# Questions and answers on a nanobody for a response regulator

What stands out on this target's surface? A phenylalanine on a strand: a large, greasy aromatic ring with polar and charged neighbors. The target is a two-component system response regulator from Spirochaetota, and the sequence shown may be only one of its domains. The binder is a nanobody, numbered sequentially along its chain.

Target sequence: MIRGLIVDDAAIMRLRLREILEPRYEIVAEAGDGNEAIEMYDRYKPDFITLDISMPNTNGMEALEILMQRTPPPRIIIVSAVGQQRLVIKALQGGAKDFVIKPFESPRVLKAVERVMSNGTNPG

Starting binder sequence: QVQLQESGGGLVQPGGSLRLSCAASGTLVRDNALGWYRQAPGKERELVASISTGGLTIYAESVEGRFTISRDNVKNTLYLQMNSLKPEDTAMYYCRDFFYDSWGQGTQVTVSS

Here is the predicted structure of the unmutated complex.
Amino acid sequence: MIRGLIVDDAAIMRLRLREILEPRYEIVAEAGDGNEAIEMYDRYKPDFITLDISMPNTNGMEALEILMQRTPPPRIIIVSAVGQQRLVIKALQGGAKDFVIKPFESPRVLKAVERVMSNGTNPG
Amino acid sequence: QVQLQESGGGLVQPGGSLRLSCAASGTLVRDNALGWYRQAPGKERELVASISTGGLTIYAESVEGRFTISRDNVKNTLYLQMNSLKPEDTAMYYCRDFFYDSWGQGTQVTVSS
């Protein structure tokens, strides 16, 4: 079963994403900031991460950079607020695989994970 | 294997327009996250436009309002419509599927008076 990590500083957003994703995926951890995201990734080694980069008091972009150095790197889907195109562009350049904008709908989030997990092979 | 072939570049005067095409094989442009990058001489490649799996588009500030990314799922082709071109848009342009770590040969866009 494909295993995910949800990163968002808002508990209500983590709950919403868990509700959307758990019918099809195993959510093995949640994180409220970038440091916790790195810790949870290293501990649980999820296949994908949903990462909210619009959190003003987190190190989400720094966490992205660090996580993309892992072997194999996780497949990261960016979750962002409206108006944060500069951050989304930067995250995609840093290796993120897709993005969704808040408020998000269940089909869009599920489609993003499906495509990100189906479009490549695991590094050997 | 994934192959991406860019075309449609050329020489154009400031204020002109070009439409770039990216024909894909080995992957589908429908519902995939894709982007257009450019690299000017002496500069790093930069992402200028992207389309998400769900069809949402975003643009670098330097091209917003002038460039439009789109795709044709029947032809399996990604497009970049470039309007109001400026000399600073001169670059080699590349398309990329964000999941694959390979680049095509690109297509040259030159905007000069």

That phenylalanine is the target's F99. Around it lie D98 and I101 on strands, the helix residues Q85, V88, I89, L92, R108 and R115, and the loop residues K97 and N119. In the starting model, the binder's S52, L56 and I58, all in CDR2, pack against the target's F99. Its CDR3 reaches L92, K97 and N119, while D31 in CDR1 pairs with K111 and R115.

Both the structures and the binding verdicts here are computed: each verdict rests on how an interface scores in a predicted structure, and nothing is measured. Each variant below is compared with the incumbent, the best design so far.

## 1. F98→H

What happens when the binder's F98, in CDR3, becomes histidine?

Prediction: the substitution is expected to help, and this variant becomes the incumbent. H98 keeps the packing on the target's L92 and K97 and the backbone hydrogen bond to K97. Nearby, the binder's R96 gains a hydrogen bond to the backbone of L92, though E64 loses one to Q85. A likely reason is that histidine stays aromatic while adding polarity, which suits a spot shared by a greasy leucine and a charged lysine.

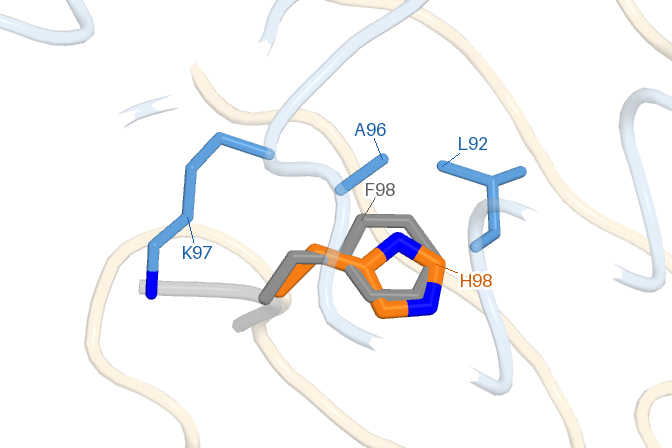
Close-up of F98→H, with the old side chain in gray, the new one in orange and the target's L92, A96 and K97 in blue. Here and below, any dashes link polar atoms that lie close in one sampled model; the text follows the consensus of the predictions, so the two can differ.

## 2. T57→I

Does a greasier side chain at the binder's T57, in CDR2, change anything?

Prediction: binding is expected to stay level, so the incumbent remains. T57 only grazes the target's Q85, and I57 has no lasting contact at all. The backbone hydrogen bond from the binder's F99 to K97 also disappears, without a visible penalty. The position probably lies too far out to matter much.

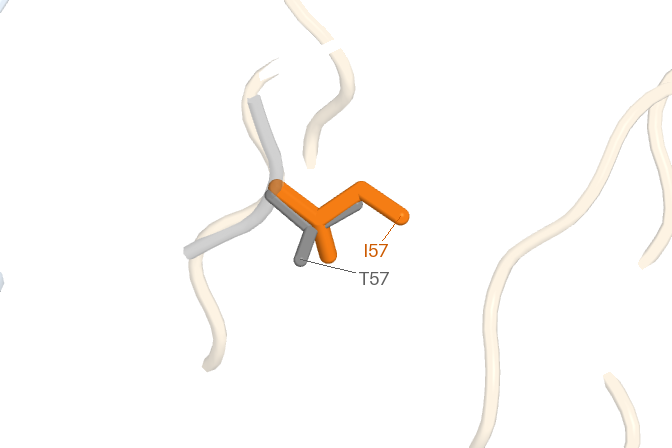
Close-up of T57→I, where no target residue is close enough to be drawn.

## 3. S52→T

Can the binder's S52, in CDR2, take one more methyl group?

Prediction: the substitution is expected to hurt badly, and the incumbent stays. S52 packs on the target's F99, but with T52 the model no longer settles on a trustworthy arrangement, so there are no new contacts to compare. Threonine keeps the hydroxyl, which makes the added bulk the likelier problem.

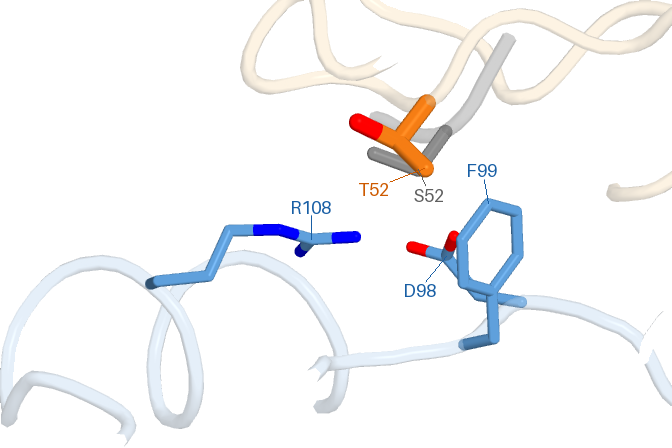
Close-up of S52→T, with the target's D98, F99 and R108.

## 4. G26→K

What does a long, positively charged side chain do at the binder's G26, in CDR1?

Prediction: no real change is expected, and the incumbent is kept. Neither G26 nor K26 makes a lasting contact with the target. The new charge seems to have no partner there, which fits the flat result.

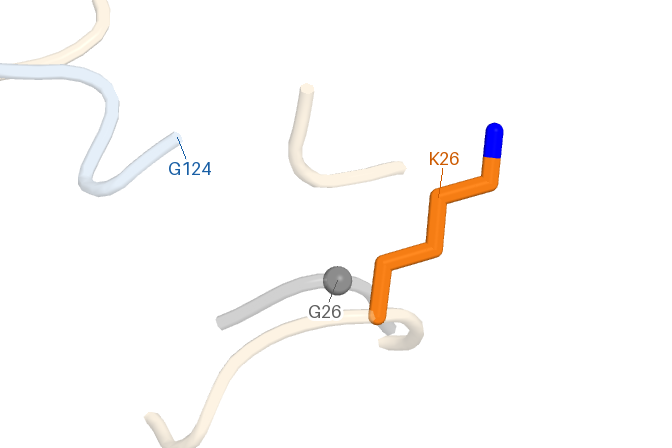
Close-up of G26→K, with the target's G124.

## 5. A33→G/R96→H

What if the binder's A33 in CDR1 loses its methyl group while R96 in CDR3 becomes histidine?

Prediction: predicted binding is weaker, and the incumbent holds. A33 packs on the target's D98, whereas G33 just brushes K97. R96 gives up its hydrogen bond to the backbone of L92, and H96 finds no replacement. The binder's T53 does gain a hydrogen bond to R108. Both substitutions remove contacts, so the loss can't be assigned to either one.

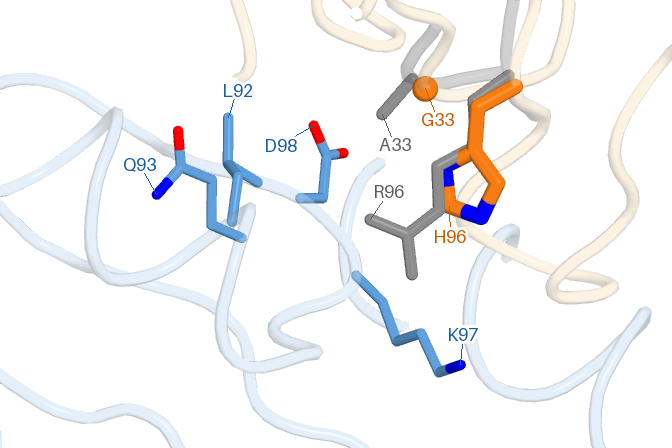
Close-up of A33→G/R96→H, with the target's L92, Q93, K97 and D98.

## 6. D31→K

How does the site respond when the binder's D31, in CDR1, has its charge reversed?

Prediction: the substitution is expected to be neutral, leaving the incumbent in place. D31 forms a salt bridge with the target's K111 and a backbone hydrogen bond to R115, and it packs on R115. K31 keeps only the packing. A lysine beside two positive residues would normally look unfavorable, so the contacts don't fully explain the even result. A new hydrogen bond from the binder's Y100 to the backbone of G120 may compensate.

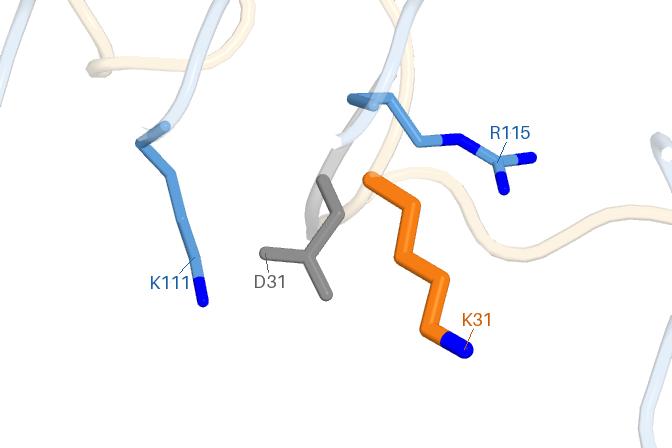
Close-up of D31→K, with the target's K111 and R115.

## 7. I51→W/H98→F

Can a large aromatic replace the binder's I51, in CDR2, while H98 in CDR3 returns to phenylalanine?

Prediction: this pair is expected to hurt severely, and the incumbent is unchanged. I51 only skims the target's F99, while H98 packs on L92 and K97. With both substitutions, the model gives no reliable placement. Returning to F98 alone would simply restore the starting design, which does have a defined interface, so the bulk of W51 is the likelier source of the disruption.

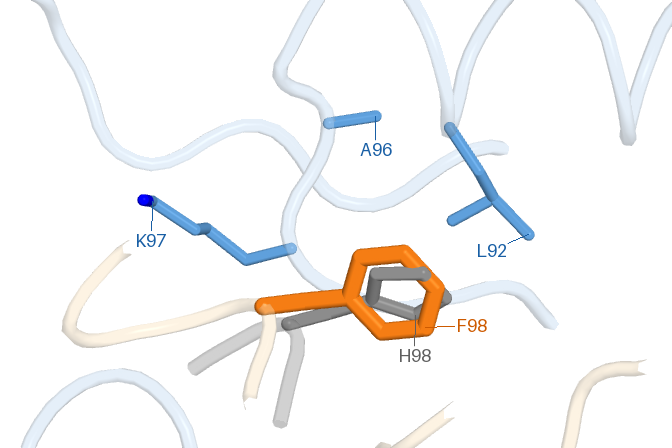
Close-up of H98→F, with the target's L92, A96 and K97.

## 8. L28→I

Does the shape of a greasy side chain matter at the binder's L28, in CDR1?

Prediction: the variant is expected to perform about as well as the incumbent, which stays. L28 has no lasting contact, and I28 just reaches the target's G124. The binder's H98 loses its packing on K97, yet the ranking hardly moves. Swapping one aliphatic side chain for another of the same size probably changes little at this outlying position.

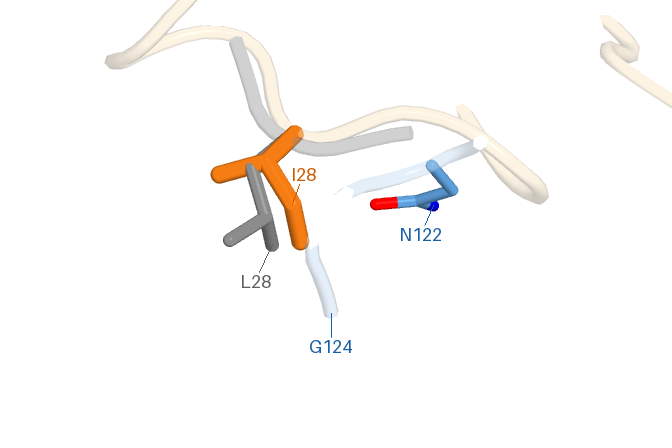
Close-up of L28→I, with the target's N122 and G124.

## 9. S50→I

Would more greasy surface at the binder's S50, in CDR2, be useful beside the target's L92 and F99?

Prediction: predicted binding is far weaker, so the incumbent remains. I50 does pack on L92 and F99, which S50 scarcely meets. Elsewhere, however, three hydrogen bonds vanish: from the binder's Y59 to Q85, from R96 to L92 and from F99 to K97. The larger side chain probably gains local contact by disturbing its surroundings.

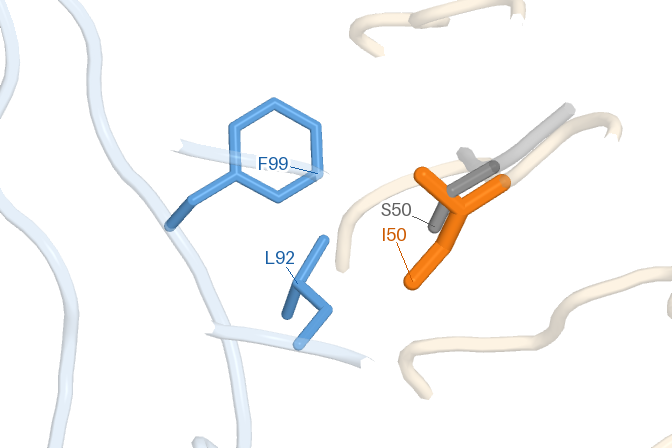
Close-up of S50→I, with the target's L92 and F99.

## 10. H98→I

Can an aliphatic side chain stand in for the binder's H98, in CDR3?

Prediction: the substitution is expected to hurt a great deal, and the incumbent is retained. I98 still packs on the target's K97 but loses both L92 and the backbone hydrogen bond to K97. R96 also drops its bond to the backbone of L92. Isoleucine has neither the ring nor the polarity of histidine, and that is a plausible reason for the decline.

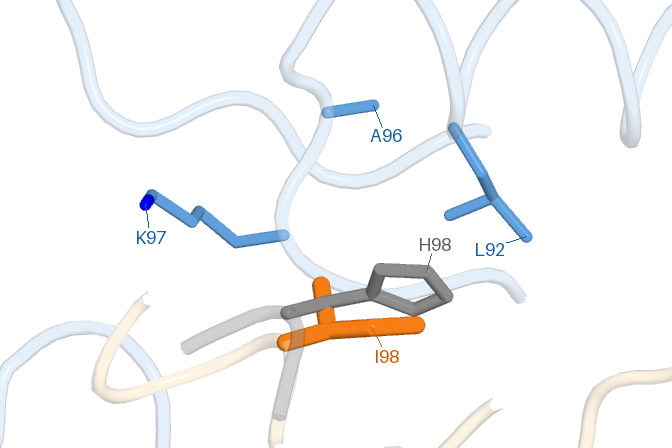
Close-up of H98→I, with the target's L92, A96 and K97.

## 11. I58→W

Is there room for tryptophan at the binder's I58, in CDR2?

Prediction: a large loss is expected, and the incumbent stands. I58 packs on the target's Q85, V88 and F99. Once W58 is in place, the predicted complex is too uncertain for its contacts to be read. Tryptophan is much larger than isoleucine, so crowding is a reasonable suspicion.

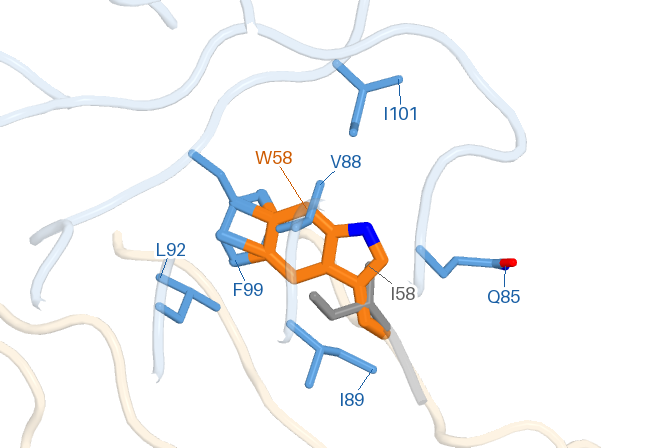
Close-up of I58→W, with the target's Q85, V88, I89, L92, F99 and I101.

## 12. I58→Y

Does tyrosine, a smaller aromatic with a hydroxyl, suit the binder's position 58 in CDR2?

Prediction: predicted binding is again much weaker, and the incumbent keeps its place. The same packing on the target's Q85, V88 and F99 is at stake, and the model again fails to commit to an interface. Tyrosine is still bulkier than isoleucine and more polar, and either property could be unwelcome here.

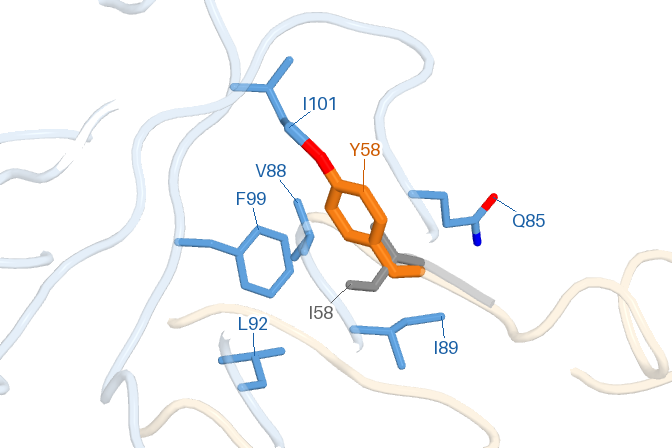
Close-up of I58→Y, with the target's Q85, V88, I89, L92, F99 and I101.

## 13. L28→Y

What does an aromatic ring bring to the binder's L28, in CDR1?

Prediction: little difference is expected, and the incumbent carries on. L28 makes no lasting contact, and Y28 meets the target's N122 only in passing. With so little touching the target, the side chain's identity probably has little influence.

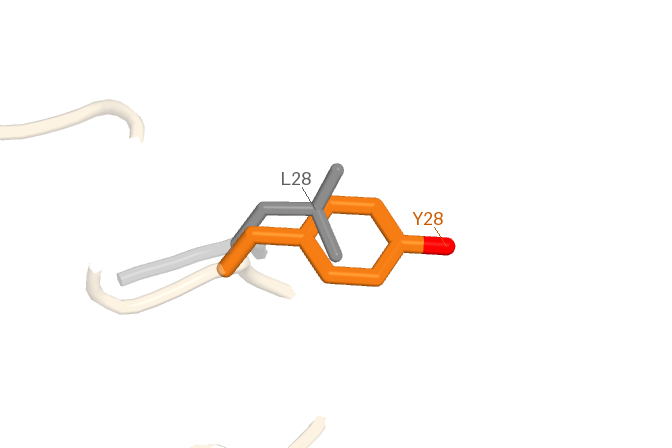
Close-up of L28→Y, where no target residue is close enough to be drawn.

## 14. D31→E/A33→S

What if two CDR1 residues of the binder change together, with D31 lengthened to glutamate and A33 given a hydroxyl?

Prediction: the pair is expected to help, and this variant becomes the incumbent. E31 keeps its packing and backbone hydrogen bond to the target's R115, but its salt bridge moves from K111 to R115. S33 still packs on D98 and adds a hydrogen bond to the backbone of K97. R96 loses its bond to L92. Longer reach at 31 and added polarity at 33 both look suitable, but their shares can't be separated.

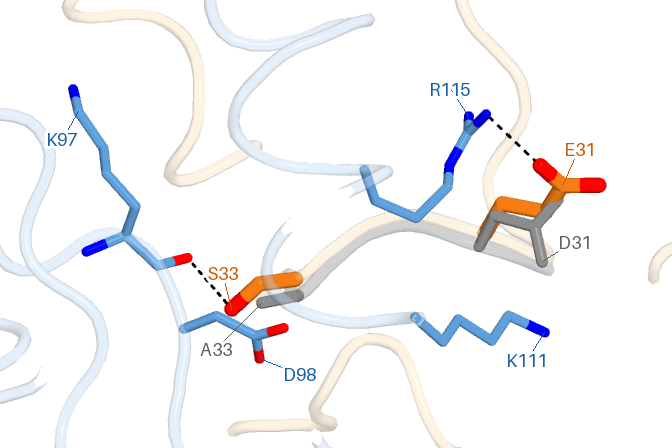
Close-up of D31→E/A33→S, with the target's K97, D98, K111 and R115.

## 15. H98→F

With the new CDR1 in place, does the binder's position 98 in CDR3 accept phenylalanine?

Prediction: the substitution is expected to hurt, and the incumbent remains. F98 keeps the packing on the target's L92 and K97 and the backbone hydrogen bond to K97, while E64 even gains a bond to Q85. The listed contacts therefore don't explain the drop. The lost polarity of histidine may, in line with the first variant.

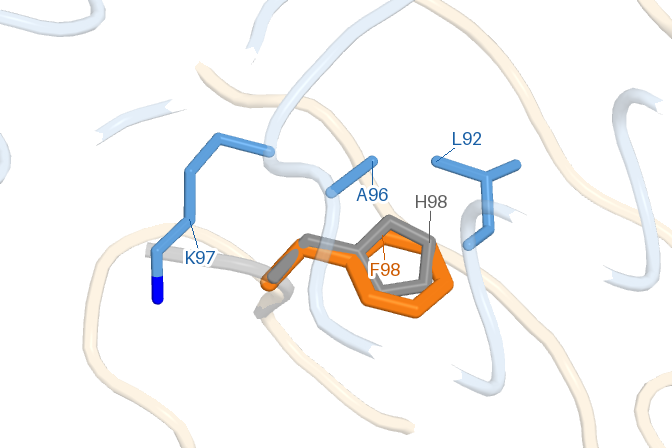
Close-up of H98→F, with the target's L92, A96 and K97.

## 16. S52→L/D101→E

Can the binder's S52 in CDR2 become leucine while D101 in CDR3 becomes glutamate?

Prediction: predicted binding is far weaker, and the incumbent is kept. S52 packs on the target's F99 and hydrogen-bonds to R108, but L52 merely brushes V88 and L92. E101 adds only glancing contact with G95 and K97. S33 also loses its contacts with K97 and D98. The pair can't be split here, though bulk at 52 is a fair suspect because threonine alone also does badly there.

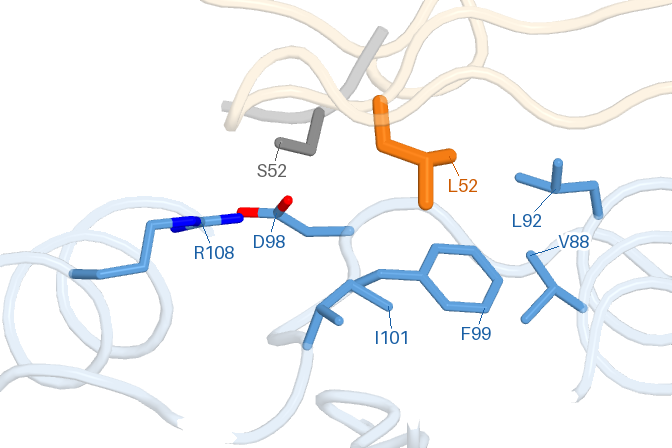
Close-up of S52→L, with the target's V88, L92, D98, F99, I101 and R108.

## 17. N32→V

Does the binder need the polar side chain of N32, in CDR1?

Prediction: the ranking is expected to stay about even, so the incumbent is not replaced. N32 hydrogen-bonds to the target's R115, and V32 has no lasting contact. S33 and S52 lose hydrogen bonds too, but R96, F99 and Y100 of the binder gain them, to L92, K97 and N119. These gains and losses may roughly cancel.

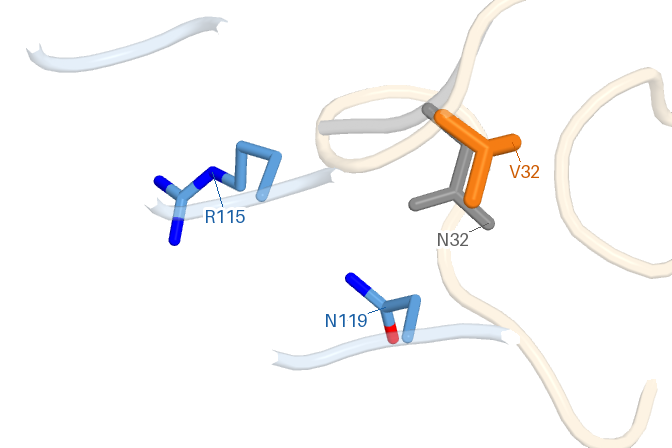
Close-up of N32→V, with the target's R115 and N119.

## 18. F99→L

Is an aromatic ring required at the binder's F99, in CDR3?

Prediction: the substitution is expected to help, and this variant becomes the incumbent. L99 still packs on the target's K97, R115 and V116, with N119 taking the place of G120. The binder's T53 also adds packing on D98. A smaller aliphatic side chain seems to be enough to cover this patch.

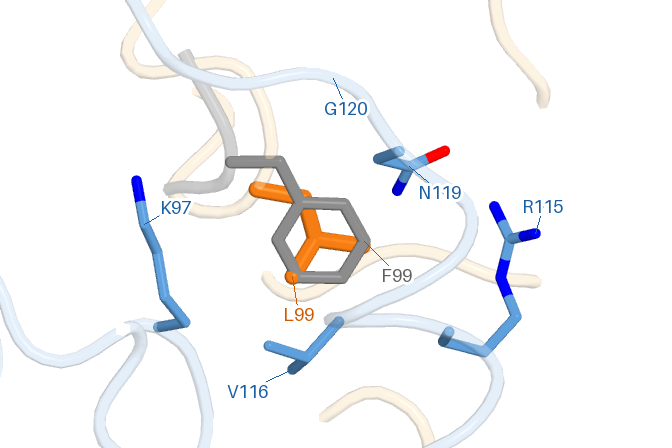
Close-up of F99→L, with the target's K97, R115, V116, N119 and G120.

## Which design ranks best overall?

The last incumbent does. It carries F98→H, D31→E, A33→S and F99→L, and its predicted binding is far stronger than that of the starting design. Its modelled interface is confident, but whether it really binds is unknown.

Final binder sequence: QVQLQESGGGLVQPGGSLRLSCAASGTLVRENSLGWYRQAPGKERELVASISTGGLTIYAESVEGRFTISRDNVKNTLYLQMNSLKPEDTAMYYCRDHLYDSWGQGTQVTVSS

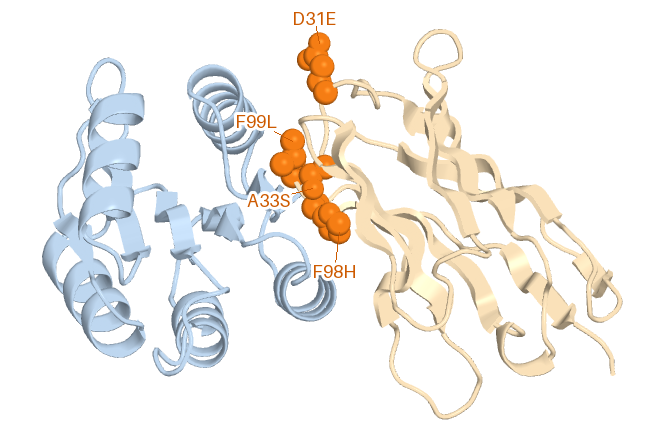
The whole final complex, with the target in pale blue, the binder in pale orange and the side chains that differ from the start as orange spheres.

## What does this target want from a binder?

The predictions favor a compact CDR2 against the target's F99. Position 58 wants isoleucine, which packs on Q85, V88, I89 and F99; tryptophan and tyrosine both do badly. Positions 50 and 52 favor serine, and larger side chains are best avoided there. Tryptophan at 51 also looks risky, though it is tried only alongside another substitution.

In CDR3, position 98 favors histidine, polar and aromatic, beside L92 and K97. Phenylalanine is weaker and isoleucine much weaker. Position 99 favors leucine over phenylalanine against K97, R115, V116 and N119.

In CDR1, glutamate at 31 and serine at 33 work well together near R115, K97 and D98, but neither is tested alone. The even result for lysine at 31 is a warning against relying too heavily on the salt bridge.

L47, T53, L56, Y59 and Y100 also contact the target in the final model, but none is varied, so their importance is inferred from contacts alone. Positions 26, 28, 32 and 57 tolerate the changes tried, which makes them less promising places to seek a stronger predicted interface.